# Substitutions in a minibinder against thioredoxin-dependent peroxiredoxin

Target, thioredoxin-dependent peroxiredoxin: MLKTGDRAPDFSNPDADMNEVELSQFRGKNLVLYFYVRDDTPGCTTEAIEFSELEKEFAKLQTSVVGVSRDDCIKHGEFRDKHGIGVRLLADKDETTSKAYGVLQDKEVDGVKRRSATRSTFIIDKQGVIRHALYGVSSRGHAAEVLQLVKELK

Starting minibinder: GISPYLQRMVARNIRLARRFRRELARDPRDARARKHFERVARFFRAKLEEFAEELAGNPEAEEAERLLFG

Predicted structure:
Amino acid sequence: MLKTGDRAPDFSNPDADMNEVELSQFRGKNLVLYFYVRDDTPGCTTEAIEFSELEKEFAKLQTSVVGVSRDDCIKHGEFRDKHGIGVRLLADKDETTSKAYGVLQDKEVDGVKRRSATRSTFIIDKQGVIRHALYGVSSRGHAAEVLQLVKELK
Amino acid sequence: GISPYLQRMVARNIRLARRFRRELARDPRDARARKHFERVARFFRAKLEEFAEELAGNPEAEEAERLLFG
Repeated sequence: MLKTGDRAPDFSNPDADMNEVELSQFRGKNLVLYFYVRDDTPGCTTEAIEFSELEKEFAKLQTSVVGVSRDDCIKHGEFRDKHGIGVRLLADKDETTSKAYGVLQDKEVDGVKRRSATRSTFIIDKQGVIRHALYGVSSRGHAAEVLQLVKELK
Repeated sequence: GISPYLQRMVARNIRLARRFRRELARDPRDARARKHFERVARFFRAKLEEFAEELAGNPEAEEAERLLFG
């Protein structure tokens, strides 16, 4: 699992418009990179809407907000169109980025092992260094909590 | 008018269709662009079926159809 002071793992993932998005594109800005389970569940929808509602506040702090799930680009586009979501969403269909960020956790249900994403948020500073690694977060109220953490960066 | 969701959905599919048509015009052997174009076309065909009444006669939906299926 990642911790404060670690360098953020590189990534390259397509967004809803099939443009490749890389960590290096955020040099000189803070990045809130949040991982969620899947599009169109109630918790993930609430989280995305709340981040979208605060996007201007994040922008005032030179901070981009980007969400990641294993849903493909078409599904991400549908999710954004359906709810008017303003934050960029990245497709991590093979879960390479999720693995690098340590957000996949083993779960056992009736003796069957499953790996699934845990709702997690990383605040990455302008130099690509992790300032906060938040694993297992709640959806409701989370965006405001993250905004406060970004405000406190020096 | 059509709903805000349908407006955004149709607009995005027009944008993607135009992009991949340009990429394929420039390089007809671009397998990535063709795969993406085909995915967008399948998606939009399903949406035309799902929202047939709402999209009937809509100029933007007709444009998306021309770009993806014409």

Nothing here is measured in a laboratory: structures and binding outcomes alike are computed predictions.

## Step 1: p.Arg19Val/p.Arg39Ser

Problem: Is p.Arg19Val/p.Arg39Ser worth making in the binder?

Solution: Probably not; binding is predicted to fall sharply. In the starting design, which remains the incumbent, Arg19 on helix 1 hydrogen-bonds to target Asn19 and the backbone of target Asp17 and Met18. On helix 2, binder Arg39 forms a salt bridge with target Asp72. The short replacements probably cannot reach these partners, but the variant has no reliable modelled placement, and neither substitution can be blamed alone.

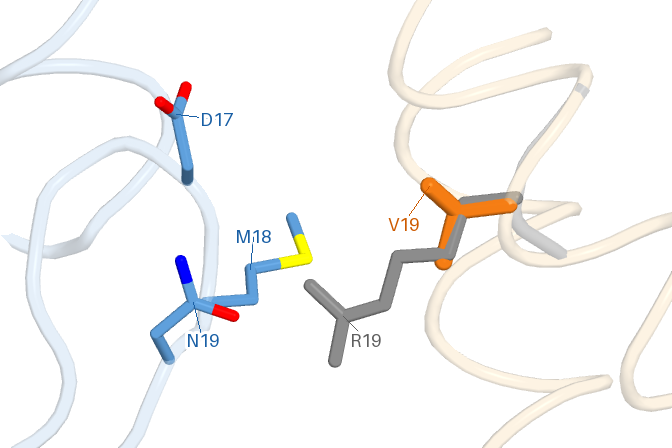
The p.Arg19Val site overlaid on the incumbent's pose, with the old side chain gray, the new one orange, and target Asp17, Met18 and Asn19 blue. These views use one predicted model apiece and draw its polar contacts as dashes; only those that persist from model to model count as bonds in the text.

## Step 2: p.Met9Tyr/p.Ala64Leu

Problem: Relative to the incumbent, is p.Met9Tyr/p.Ala64Leu a tighter or a looser binder?

Solution: Much looser, by prediction. Binder Met9 on helix 1 rests against target Asp81, while Ala64 on helix 3 has no lasting contact with the target. A rigid tyrosine ring might crowd the interface, or leucine might disturb the binder's own packing. With no dependable structure for the complex, the cause stays open.

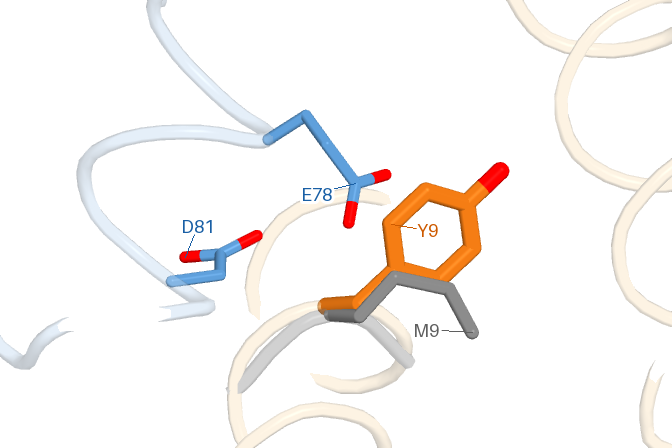
The p.Met9Tyr site overlaid on the incumbent's pose, with target Glu78 and Asp81.

## Step 3: p.Lys47Asp

Problem: How does p.Lys47Asp affect affinity for the target?

Solution: Predicted affinity decreases greatly. Lys47, on the binder's second helix, forms a salt bridge with target Glu78. The variant's position on the target is uncertain, but aspartate would replace an attractive pair with two negative charges, a likely reason for the loss.

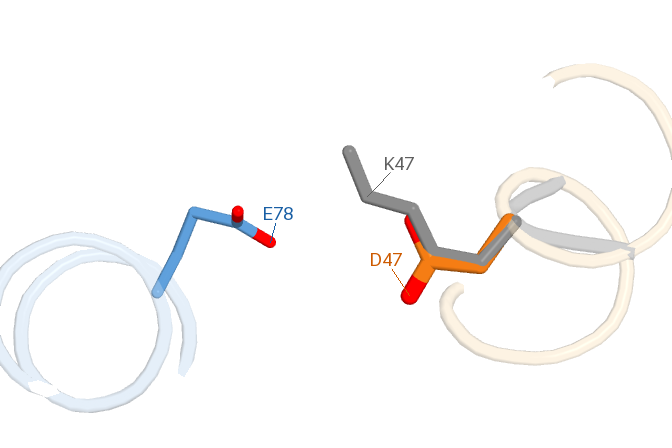
The p.Lys47Asp site overlaid on the incumbent's pose, with target Glu78.

## Step 4: p.His36Tyr

Problem: What does p.His36Tyr do to the binder's affinity?

Solution: It raises the predicted affinity, and the variant becomes the incumbent. On helix 2, tyrosine keeps the contact that histidine makes with target Met18, and binder Val40 now touches that methionine too. The larger aromatic ring plausibly helps form a snugger hydrophobic pocket around it.

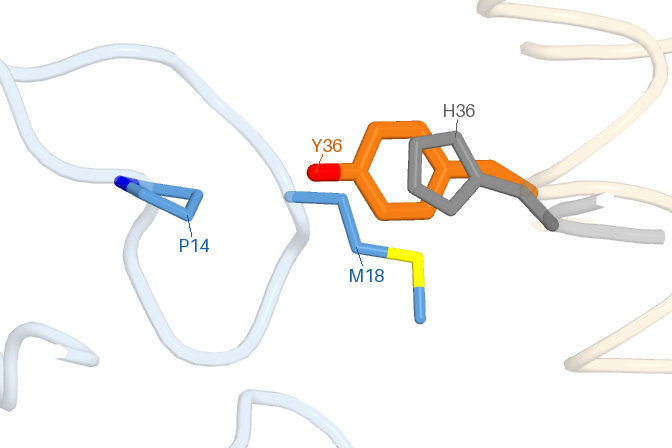
The p.His36Tyr site with target Pro14 and Met18.

## Step 5: p.Tyr5Arg

Problem: Does p.Tyr5Arg strengthen or weaken the complex?

Solution: It is predicted to weaken it severely. Binder Tyr5, early in helix 1, hydrogen-bonds to target Glu78 and lies against target Glu78, Asp81 and Lys82. Arginine might seem suited to the two acids, yet no clear binding arrangement emerges. It may fit this surface less well than the ring, and it may also repel target Lys82.

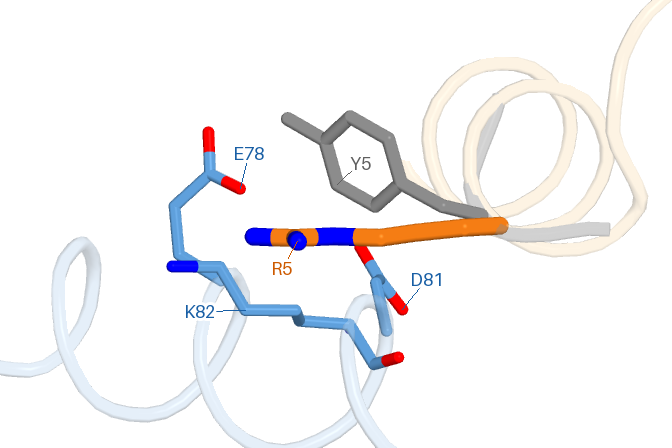
The p.Tyr5Arg site overlaid on the incumbent's pose, with target Glu78, Asp81 and Lys82.

## Step 6: p.Ile14Leu

Problem: Does p.Ile14Leu enhance binding to the target?

Solution: Yes, it enhances predicted binding and is carried forward with Tyr36. Neither isoleucine nor leucine at this helix 1 position keeps in touch with the target, so the contacts do not explain the gain. Leucine generally favors helices more than isoleucine does and may steady the binder's fold.

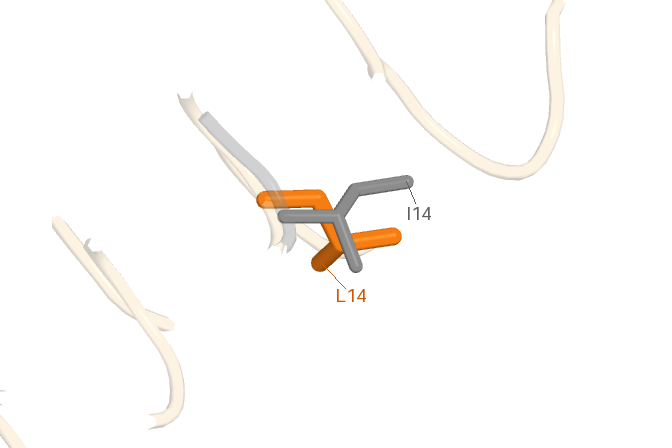
The p.Ile14Leu site, with no target residue near enough to draw.

## Step 7: p.Phe43Ile

Problem: Would p.Phe43Ile be a worthwhile substitution?

Solution: Probably not; a large loss of binding is expected. Binder Phe43 on helix 2 lies against Ile74 and Glu78 of the target helix. The variant cannot be placed with confidence. Isoleucine is also hydrophobic, which suggests that the reach and flat face of the ring matter here.

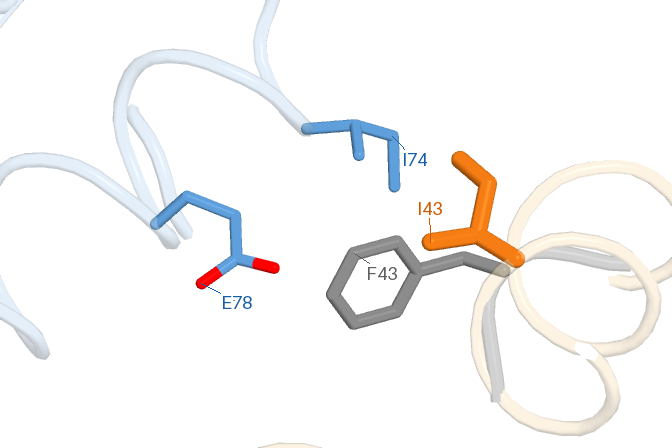
The p.Phe43Ile site overlaid on the incumbent's pose, with target Ile74 and Glu78.

## Step 8: p.Tyr5Phe/p.Arg8Ala

Problem: Does p.Tyr5Phe/p.Arg8Ala bind more tightly or more loosely than the incumbent?

Solution: Far more loosely, according to the prediction, which leaves the bound geometry unresolved. Phenylalanine keeps the ring of binder Tyr5 but lacks the hydroxyl for hydrogen bonding to target Glu78. Alanine removes most of binder Arg8, which hydrogen-bonds to the backbone of target Asp81 and touches both that residue and Gly84. Either loss on helix 1, or both, could be responsible.

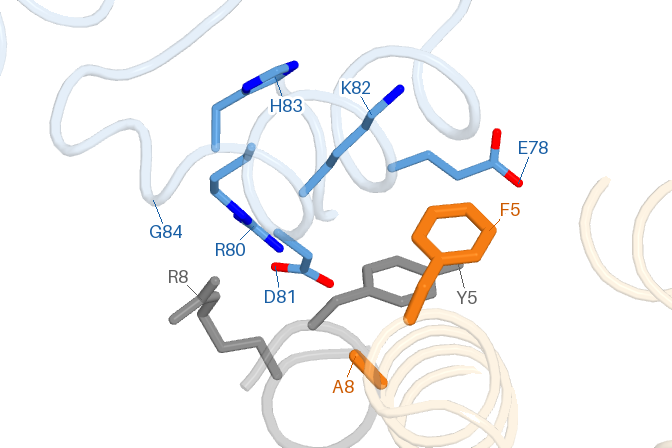
The p.Tyr5Phe/p.Arg8Ala sites with target Glu78, Arg80, Asp81, Lys82, His83 and Gly84.

## Step 9: p.Arg19Trp/p.Phe43Tyr

Problem: What is the effect of p.Arg19Trp/p.Phe43Tyr on affinity?

Solution: Computed affinity drops steeply, and no trustworthy complex is obtained. Tryptophan is unlikely to reproduce the hydrogen bonds from binder Arg19 to target Asp17, Met18 and Asn19. Tyrosine adds a polar hydroxyl where binder Phe43 meets target Ile74 and Glu78. This step cannot separate the two effects.

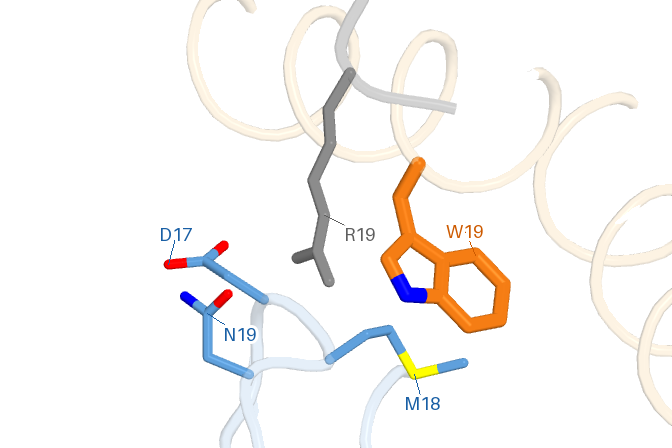
The p.Arg19Trp site with target Asp17, Met18 and Asn19.

## Step 10: p.Arg12Met

Problem: What happens to affinity with p.Arg12Met?

Solution: It is predicted to fall a long way. Binder Arg12, in the middle of helix 1, lies over target Gly77 and forms a salt bridge with target Asp81. Methionine offers a long, flexible chain without the charge, and the variant finds no convincing position. The salt bridge is therefore probably an important anchor.

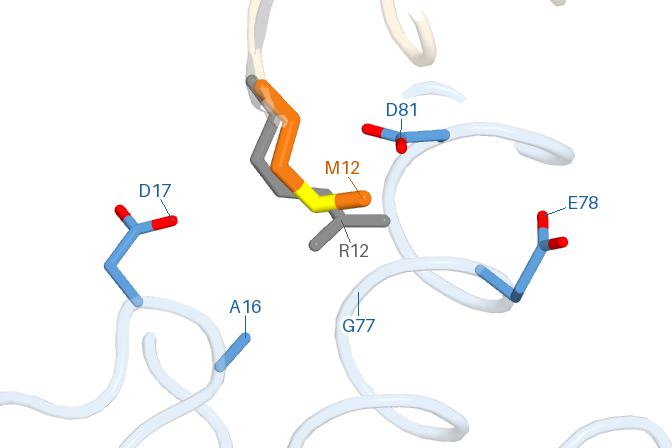
The p.Arg12Met site overlaid on the incumbent's pose, with target Ala16, Asp17, Gly77, Glu78 and Asp81.

## Step 11: p.Arg39Asp/p.Phe69Leu

Problem: Is the complex stronger or weaker with p.Arg39Asp/p.Phe69Leu?

Solution: Stronger, as modelled, so both substitutions join Leu14 and Tyr36 in the incumbent. Binder Arg39 pairs with target Asp72 but also sits near the positive target Lys93. Asp39 gives up the salt bridge, removes that like-charge pairing and settles against target Ile74, possibly a favorable trade. Binder position 69, on helix 3, makes no persistent target contact before or after, but neither substitution is tested alone, so the credit belongs to the pair.

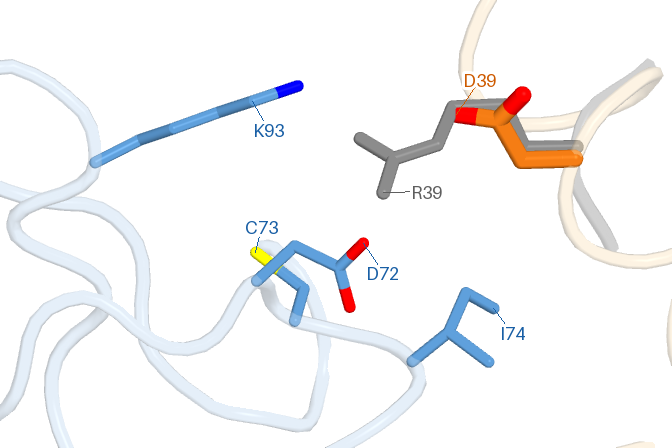
The p.Arg39Asp site with target Asp72, Cys73, Ile74 and Lys93.

## Step 12: p.Glu53Asp

Problem: Does p.Glu53Asp improve binding?

Solution: No, predicted binding is about the same, and the incumbent keeps Glu53. Neither side chain at this helix 2 position engages the target steadily. Shortening it by one carbon while keeping its charge presumably changes little at the interface.

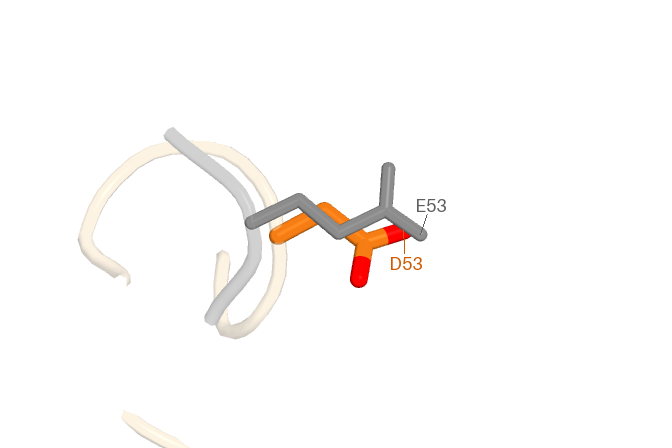
The p.Glu53Asp site, with no target residue near enough to draw.

## Step 13: p.Arg8Lys

Problem: Is it worth putting p.Arg8Lys into the binder?

Solution: Probably not; predicted binding is much weaker. Lysine still touches target Asp81 but loses arginine's hydrogen bond to that residue's backbone and its contact with target Gly84. Binder Met9 and Asp39 also part from target Asp81 and Ile74, respectively. Binder Arg12 gains a salt bridge to target Glu78, but both it and binder Arg15 now lie near the positive target Arg80. Charge alone seems insufficient at position 8, where arginine's branched tip may hold the helix in register.

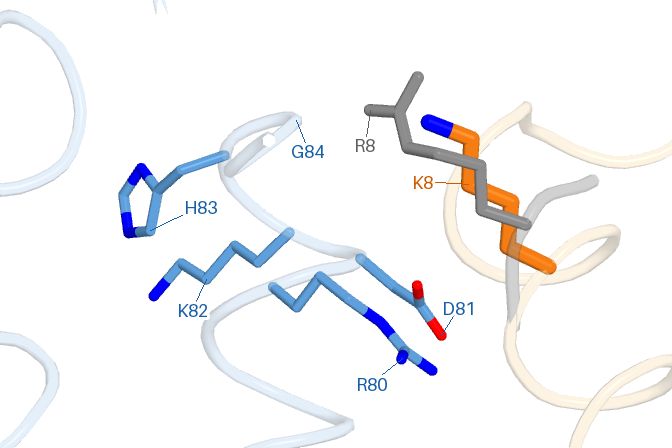
The p.Arg8Lys site with target Arg80, Asp81, Lys82, His83 and Gly84.

## Step 14: p.Tyr5Lys

Problem: Compared with the incumbent, is p.Tyr5Lys tighter or looser on the target?

Solution: Looser, in the prediction. Binder Lys5 touches only target Lys82, giving up tyrosine's hydrogen bond to target Glu78 and its packing against target Glu78 and Asp81. As with arginine in step 5, a flexible positive chain appears to be a poor replacement for the ring and its hydroxyl.

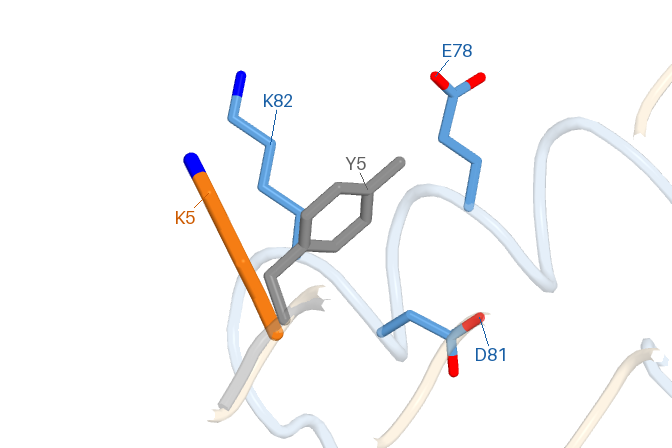
The p.Tyr5Lys site with target Glu78, Asp81 and Lys82.

## Step 15: p.Tyr5Lys/p.Met9Lys

Problem: How does affinity respond to p.Tyr5Lys/p.Met9Lys?

Solution: Modelled affinity decreases sharply, with no well-defined docking. Besides replacing binder Tyr5, this variant puts a charge where binder Met9 rests on target Asp81. Since p.Tyr5Lys alone costs less against the same incumbent, Lys9 seems to add harm, at least in this combination. A nearby acid is evidently no guarantee that lysine will suit a packing position.

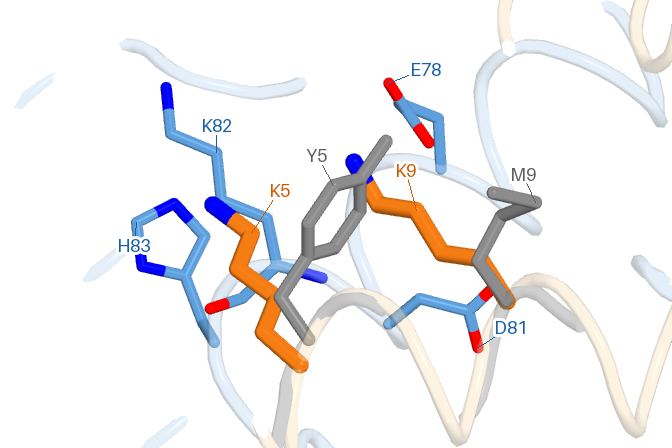
The p.Tyr5Lys/p.Met9Lys sites overlaid on the incumbent's pose, with target Glu78, Asp81, Lys82 and His83.

## Step 16: p.Arg15Glu

Problem: What does p.Arg15Glu do to affinity for the target?

Solution: It lowers the computed affinity. Binder Arg15 on helix 1 forms a salt bridge with Asp17 in a target loop, whereas Glu15 has no consistent partner. Reversing the charge removes the attraction to that aspartate, which probably accounts for the decline.

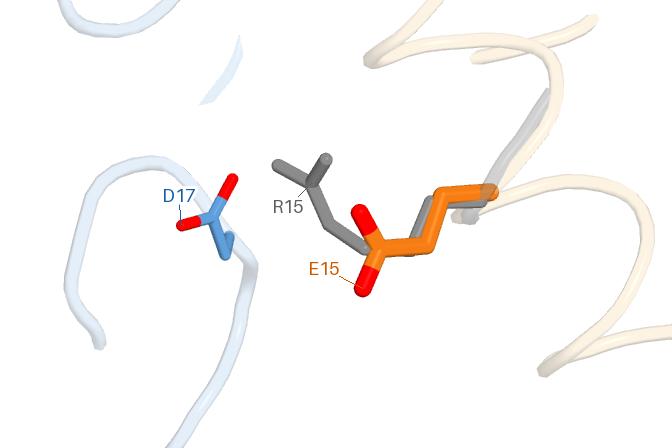
The p.Arg15Glu site with target Asp17.

## Step 17: p.Leu16Lys

Problem: Does p.Leu16Lys make the complex stronger or weaker?

Solution: Much weaker, by prediction. Like leucine, lysine at this helix 1 position lies against target Asp17, and it adds a hydrogen bond to the backbone of target Ala16. However, both it and binder Arg12 now sit near target Arg80. The binder also loses the Arg15 salt bridge to target Asp17, the Met9 contact with target Asp81 and the Arg12 contact with target Gly77. The new hydrogen bond apparently cannot offset the crowded positive charges and lost contacts.

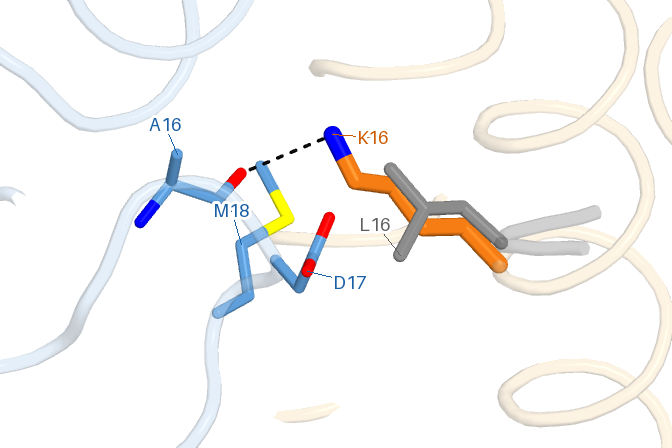
The p.Leu16Lys site with target Ala16, Asp17 and Met18.

## Step 18: p.Arg8Thr

Problem: Is binding enhanced by p.Arg8Thr?

Solution: No, it is expected to be greatly reduced. Threonine keeps a contact with target Asp81 but neither hydrogen-bonds to its backbone nor reaches target Gly84. Binder Tyr5, Met9 and Leu16 lose touch with target Lys82, Asp81 and Asp17, respectively, and binder Arg12 ends up near target Arg80. Together with step 13, this suggests that Arg8 helps seat much of helix 1.

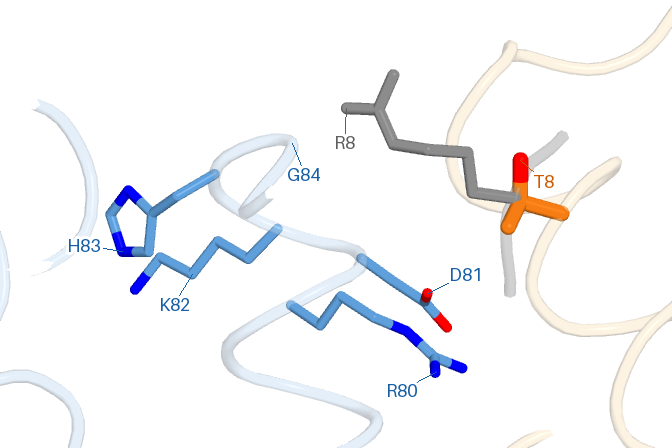
The p.Arg8Thr site with target Arg80, Asp81, Lys82, His83 and Gly84.

## Step 19: p.Arg19Ala

Problem: Is p.Arg19Ala worth adopting?

Solution: Probably not; binding is predicted to fall, and the incumbent stands. Alanine has no stable target contact, so the hydrogen bonds from binder Arg19 to target Asn19 and the backbone of target Asp17 and Met18 disappear. This single substitution supports a contribution from Arg19. The larger losses in steps 1 and 9 may reflect their different replacements, accompanying substitutions or earlier incumbents.

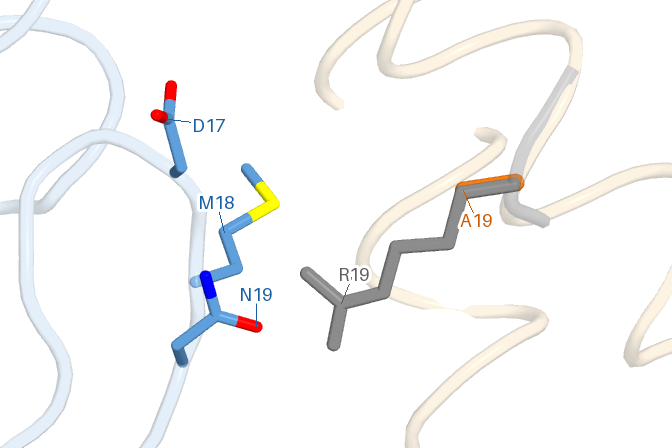
The p.Arg19Ala site with target Asp17, Met18 and Asn19.

## The final design and what the target favors

The best design carries p.Ile14Leu/p.His36Tyr/p.Arg39Asp/p.Phe69Leu. It is predicted to bind far better than the start, with a confidently modelled interface.

Final sequence: GISPYLQRMVARNLRLARRFRRELARDPRDARARKYFEDVARFFRAKLEEFAEELAGNPEAEEAERLLLG

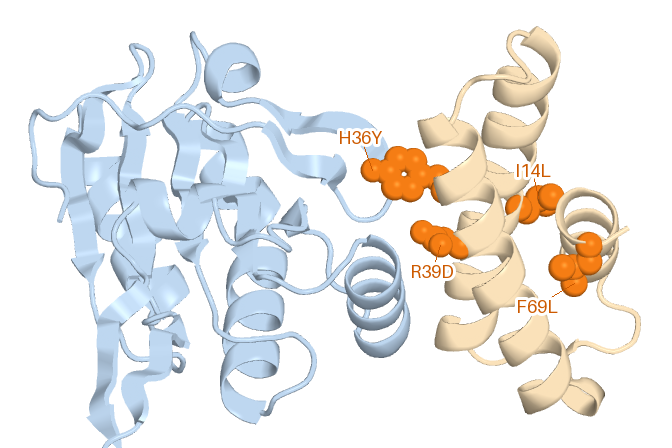
The whole final complex, with the target pale blue, the binder pale orange and the side chains that differ from the start as orange spheres.

The predictions favor a binder that holds two neighboring target regions with its first two helices. Against the target helix bearing Ile74, Glu78 and Asp81, they favor aromatic packing from binder Tyr5 and Phe43, an uncharged Met9, and salt bridges from Arg12 and Lys47. At binder position 8 they favor arginine, whose hydrogen bond to the target backbone even lysine fails to preserve.

Along the target stretch from Asp17 to Glu20, they favor polar contacts from binder Arg15 and Arg19 and a nonpolar Leu16. Binder Phe20, Tyr36 and Val40 gather around target Met18, with tyrosine preferred to histidine at position 36. Binder Arg32 also pairs with target Glu20 in the final model, though no step tests it. Leu14 helps without a steady target contact, and Asp39 and Leu69 are supported only together.

The predictions disfavor replacing the binder's contacting rings with nonaromatic chains, shortening its hydrogen-bonding arginines, and placing acids opposite target Asp17 or Glu78. They also disfavor new positive charges at binder positions 5 and 16, and probably 9. Although the site is rich in acids, it includes target Arg80 and Lys82, so a positive side chain seems to help only where it meets a suitable partner and preserves the surrounding packing.